Our target was an Archease domain-containing protein.

Its sequence: MKAVPRKRRRHWKYRQLAHTADLGWKIWGRSLKEIYANAAAALTSTLTDRRNLRLRETREITVEAPDREALLVTWLNYLLYLYDVEGFLGRDFHILELTPERLSAQARGDIFDPARHVGKTAVKAATYHHLEINPQDHGWQATVILDL

The starting antibody Fv, with heavy (HC) and light (LC) chains each numbered sequentially: VH: DVQLQESGPSLVKPSQTLSLTCSVTGDTITSQKWSWIRKFPGNRLEYMGYVSNTGSTYYNPSLKSRISITRDTSKNQYYLDLNSVTTEDTATYYCANGLGEYWGQGTLVTVSA VL: DIVLTQSPATLSVTPGNSVSLSCRASQSVEDNLHWYQQKSHESPRLLIKFASTRLSGIPSRFSGSGSGTDFTLSINSVETEDFGMYFCQQLFSRPRTFGGGTKLEIK

Every structure and binding outcome here was predicted from a modelled interface, and none was measured.

We begin with LC K49H, at a framework lysine that formed a salt bridge with the target's Glu97. Benchmarked against the starting design, this candidate ranked lower for predicted binding and was dropped. It could not be placed on the target with confidence. Histidine is shorter than lysine and mostly uncharged, so it probably could not sustain the bridge.

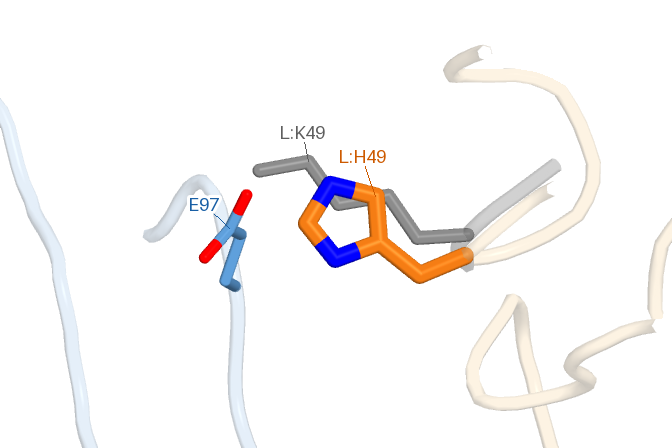
LC K49H beside target Glu97, with the old side chain in gray, the new one in orange and the target in blue. In every panel, a dashed line is a polar contact in that particular model; only those that persist from model to model count as bonds in the text.

Next came LC F92V, in CDR-L3. The phenylalanine lay against the target's Leu32 and Trp140, while its backbone hydrogen-bonded to target Arg68. In the prediction, this candidate looked like a worse binder than the starting design. No reliable pose emerged, but a small, branched valine would plausibly cover less of that hydrophobic patch.

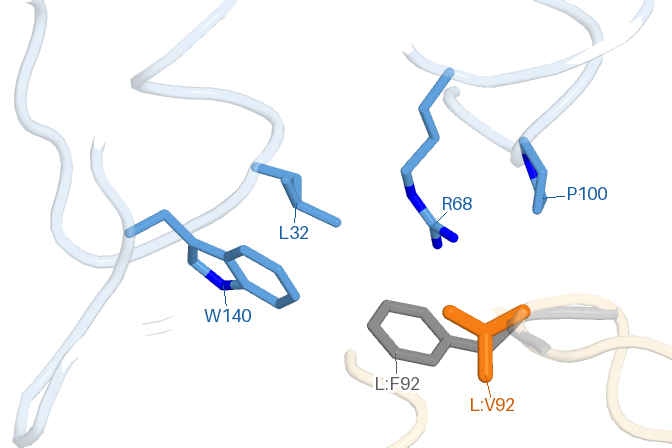
LC F92V, laid onto the earlier design's pose, with target Leu32, Arg68, Pro100 and Trp140.

HC Q32N shortened a CDR-H1 glutamine that only grazed the target's Glu64. With this edit, computed binding came out about equal, and the starting design remained the current lead. The asparagine made no lasting contact, suggesting that there had been little here to lose.

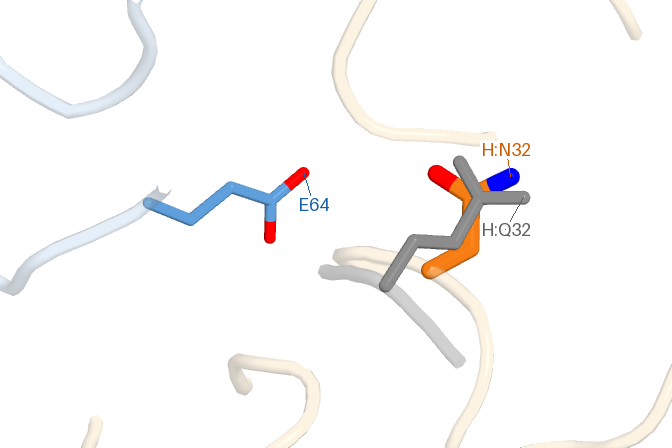
HC Q32N near target Glu64.

In CDR-H2, HC Y50H replaced a tyrosine that rested against the target's Glu101. This candidate's interface was predicted to bind far better, and it became the current lead. Yet the histidine only brushed Glu101, so its contacts did not explain the gain. Perhaps a smaller ring left more room around the glutamate.

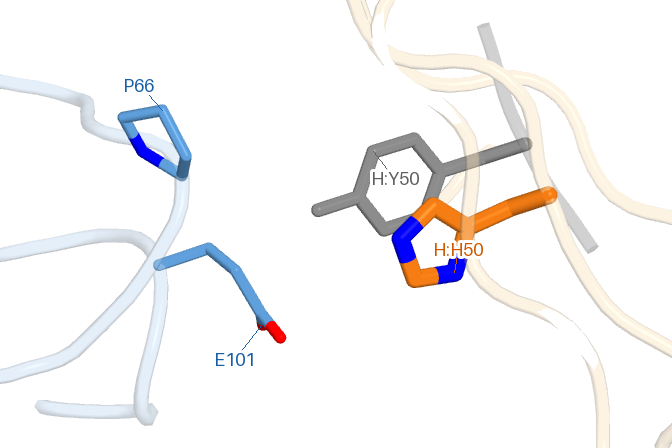
HC Y50H with target Pro66 and Glu101.

On that background came HC K33F, in CDR-H1. The lysine had originally paired with the target's Glu64, but in the current lead it lay against target Glu101 and formed its salt bridge there. The candidate ranked higher for predicted binding, and the edit was carried forward. The phenylalanine packed against both glutamates, and HC His50 now settled against Glu101 too. A broad ring against the carbon stems of these side chains may have been worth more than the charge pair it replaced.

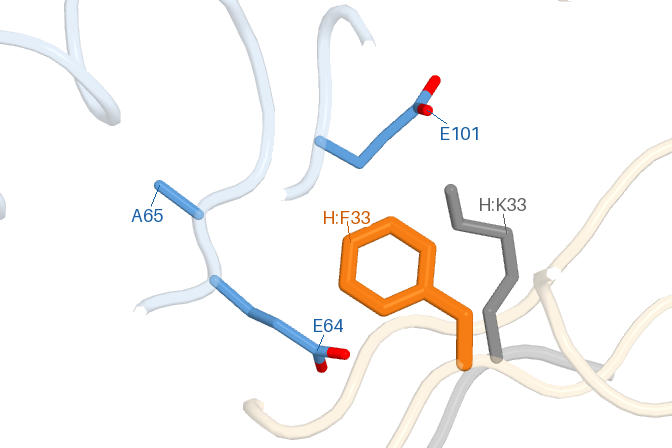
HC K33F with target Glu64, Ala65 and Glu101.

Back in CDR-L3, LC L91A trimmed a leucine that sat against the target's Thr99. As modelled, this candidate looked like a far worse binder than the current lead. Its placement was uncertain, but cutting leucine back to a methyl group likely left a gap over Thr99 or loosened the loop.

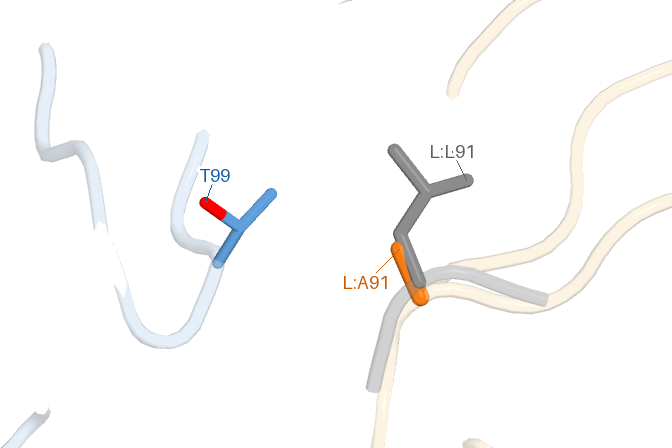
LC L91A, superimposed on the earlier design's pose, with target Thr99.

The next candidate combined HC N53G and LC R94N. HC Asn53, in CDR-H2, had only skimmed the target's Glu64. LC Arg94, in CDR-L3, had hydrogen-bonded to the backbone of target Pro66 and met target Glu101 through both packing and a salt bridge. With the pair, predicted binding came out stronger, and both edits entered the current lead. The glycine held no steady contact, the new asparagine hydrogen-bonded to Glu101, and HC Ser56 came to rest against Pro66. Smaller residues may have let CDR-H2 sit closer, although neither edit can be credited alone.

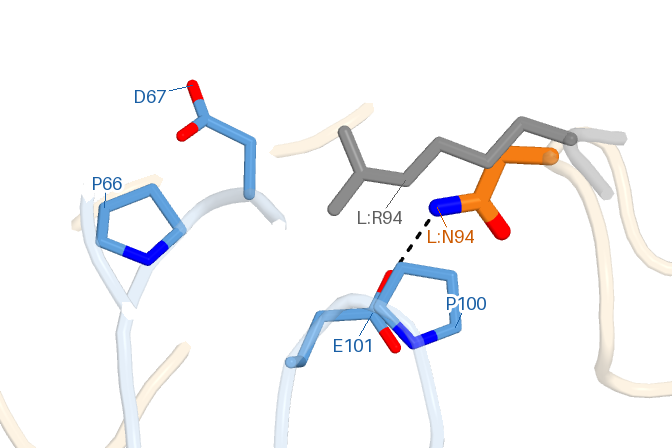
LC R94N with target Pro66, Asp67, Pro100 and Glu101.

Now to CDR-L1, where LC E30R reversed a charge. The glutamate lay against the target's Ser31 and hydrogen-bonded to the target's Leu32 backbone and Trp140. This candidate's interface was predicted to bind far worse, and it yielded no dependable pose. A carboxylate accepts hydrogen bonds, whereas arginine's side chain donates them, so those links probably could not survive.

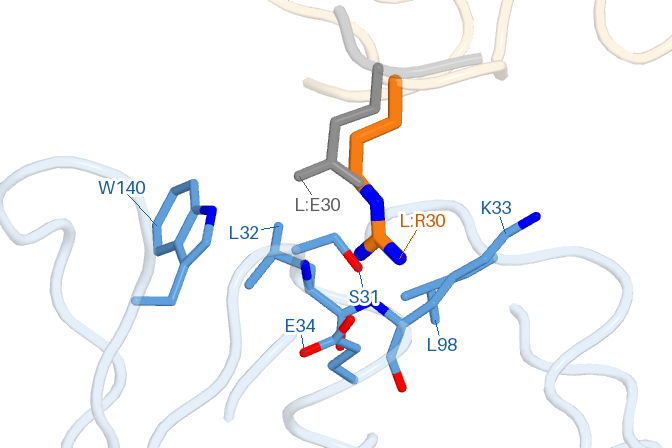
LC E30R, laid onto the earlier design's pose, with target residues including Ser31, Leu32, Lys33 and Trp140.

LC F92Q returned to the phenylalanine whose ring covered the target's Leu32 and Trp140. Benchmarked against the current lead, the candidate ranked lower for computed binding. Glutamine kept the backbone hydrogen bond to target Arg68 but lost both packing contacts, suggesting that the ring contributed something the backbone alone could not supply.

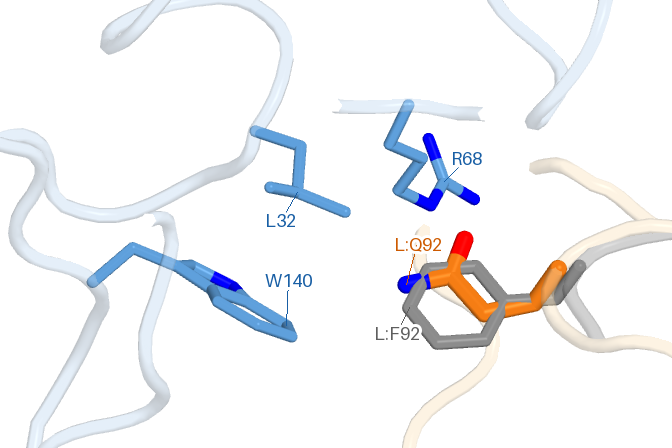
LC F92Q with target Leu32, Arg68 and Trp140.

LC F92E put an acid in place of the same ring, with its packing against target Leu32 and Trp140. In the prediction, this candidate looked like a far worse binder than the current lead. The glutamate kept the backbone bond to target Arg68 and even added a salt bridge to it. But the packing vanished, and LC Glu30 lost its hold on target Ser31, Leu32 and Trp140. A charge beside a hydrophobic patch, possibly also repelling Glu30, seems to have cost more than the bridge returned.

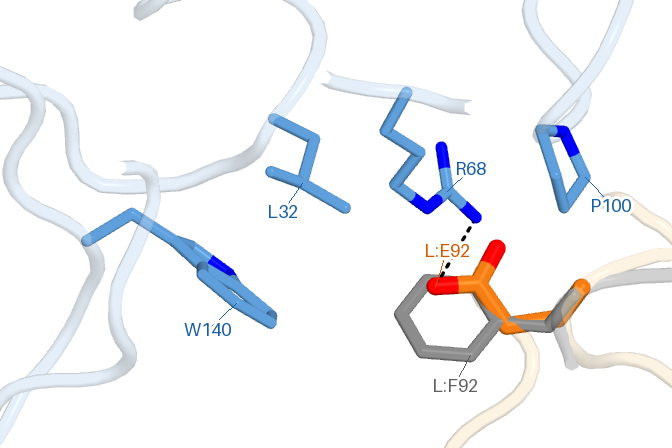
LC F92E with target Leu32, Arg68, Pro100 and Trp140.

Another candidate paired HC S31I with LC F92E. The serine, in CDR-H1, made only glancing contact with target Glu64, while the phenylalanine covered target Leu32 and Trp140 as before. With these edits, modelled binding came out far weaker than for the current lead. The isoleucine also scarcely reached Glu64. LC Glu92 again traded packing for a salt bridge to target Arg68, and LC Glu30 lost its hydrogen bond to Trp140. Given how it had fared alone, LC F92E was the likely cause.

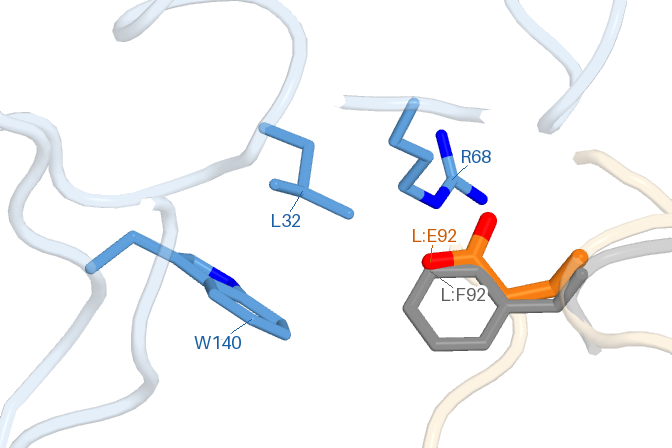
LC F92E in the paired candidate, with target Leu32, Arg68 and Trp140.

In CDR-L2, LC F50M replaced a phenylalanine that spanned the target's Glu97 and Thr99. For this candidate, the interface was predicted to bind worse. Methionine kept the contact with Glu97 but lost Thr99, probably because a slender, flexible chain covers less of a strand than a flat ring does.

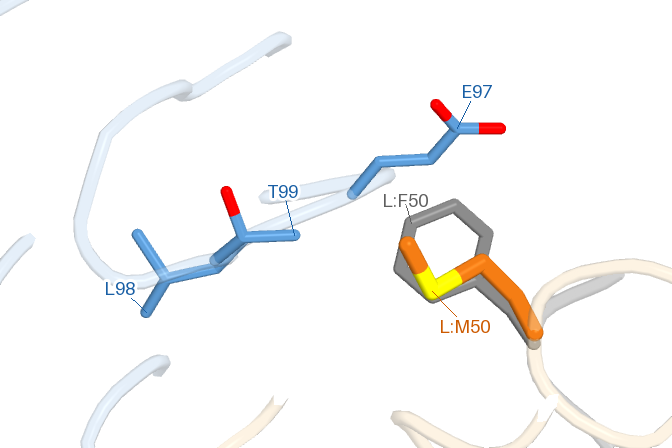
LC F50M with target Glu97, Leu98 and Thr99.

Next door, LC K49N revisited the lysine that formed a salt bridge with target Glu97. Against the current lead, this candidate ranked far lower for predicted binding. The short, neutral asparagine hardly reached the glutamate. Taken with the earlier histidine, this suggested that the position needed length, positive charge or both.

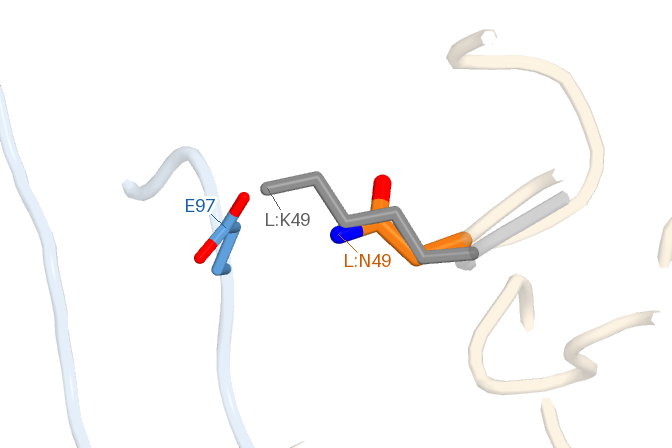
LC K49N near target Glu97.

Then HC F33K arrived together with LC L91R. The phenylalanine had lain across the target's Glu64 and Glu101, and the leucine against target Thr99. As computed, the candidate looked like a far worse binder than the current lead. The restored lysine formed a salt bridge with Glu101, while the arginine only grazed target Thr99 and Pro100. HC His50 also lost its packing against Glu101, as did HC Ser56 against target Pro66. Both edits removed hydrophobic surface that had seemed useful, and their shares of the loss could not be separated.

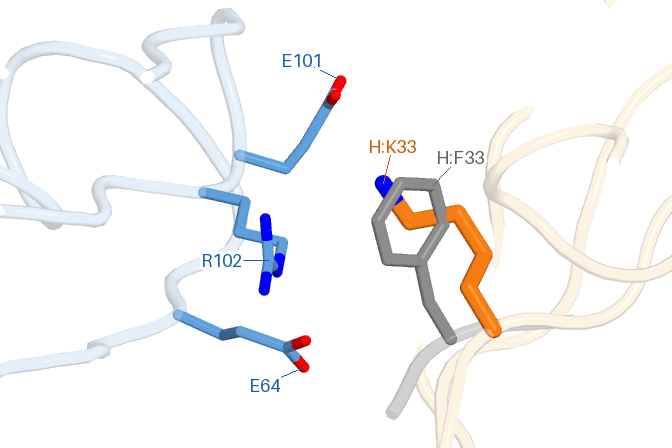
HC F33K with target Glu64, Glu101 and Arg102.

LC E30L put leucine in place of the glutamate that touched target Ser31 and hydrogen-bonded to the target's Leu32 backbone and Trp140. With this edit, predicted binding came out far weaker than for the current lead. There was no trustworthy pose to inspect, but leucine's side chain, like arginine's, cannot accept hydrogen bonds, which could account for both results.

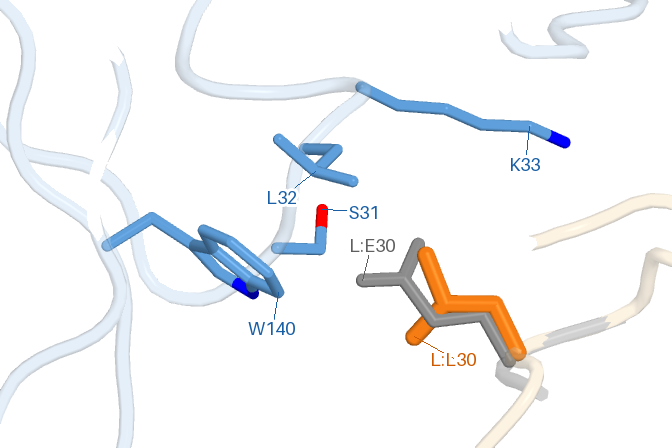
LC E30L with target Ser31, Leu32, Lys33 and Trp140.

So the best design overall carried HC K33F, HC Y50H, HC N53G and LC R94N. It was predicted to bind far better than the start, with a confidently modelled interface.

Its sequence: VH: DVQLQESGPSLVKPSQTLSLTCSVTGDTITSQFWSWIRKFPGNRLEYMGHVSGTGSTYYNPSLKSRISITRDTSKNQYYLDLNSVTTEDTATYYCANGLGEYWGQGTLVTVSA VL: DIVLTQSPATLSVTPGNSVSLSCRASQSVEDNLHWYQQKSHESPRLLIKFASTRLSGIPSRFSGSGSGTDFTLSINSVETEDFGMYFCQQLFSNPRTFGGGTKLEIK

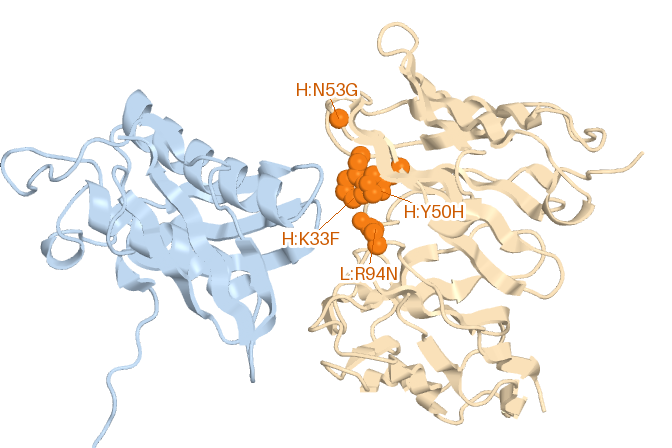
The whole final complex, with the target in pale blue, the binder in pale orange and the side chains changed from the start as orange spheres.

What, then, did this target want from a binder? On the light chain, the predictions favored keeping a hydrogen-bond acceptor, LC Glu30, at the target's Leu32 backbone and Trp140, and a long positive side chain, LC Lys49, opposite target Glu97. They also favored hydrophobic cover: the ring of LC Phe50 across target Glu97 and Thr99, LC Leu91 against Thr99, and the ring of LC Phe92 over target Leu32 and Trp140. Other contacts persisted but were never tested: LC Asp31 with target Lys33, LC Asn32 with the backbone of target Leu98, LC Arg96 with target Glu101, and HC Leu99 with target Arg102.

The room for improvement lay around the target's Glu64, Pro66 and Glu101. There the predictions favored aromatic HC Phe33, histidine over tyrosine at HC position 50, and small HC Gly53 together with polar LC Asn94. They argued against shrinking the light chain's packing residues or making them polar, against giving up LC Glu30 or LC Lys49, and against trading a well-seated ring for a salt bridge.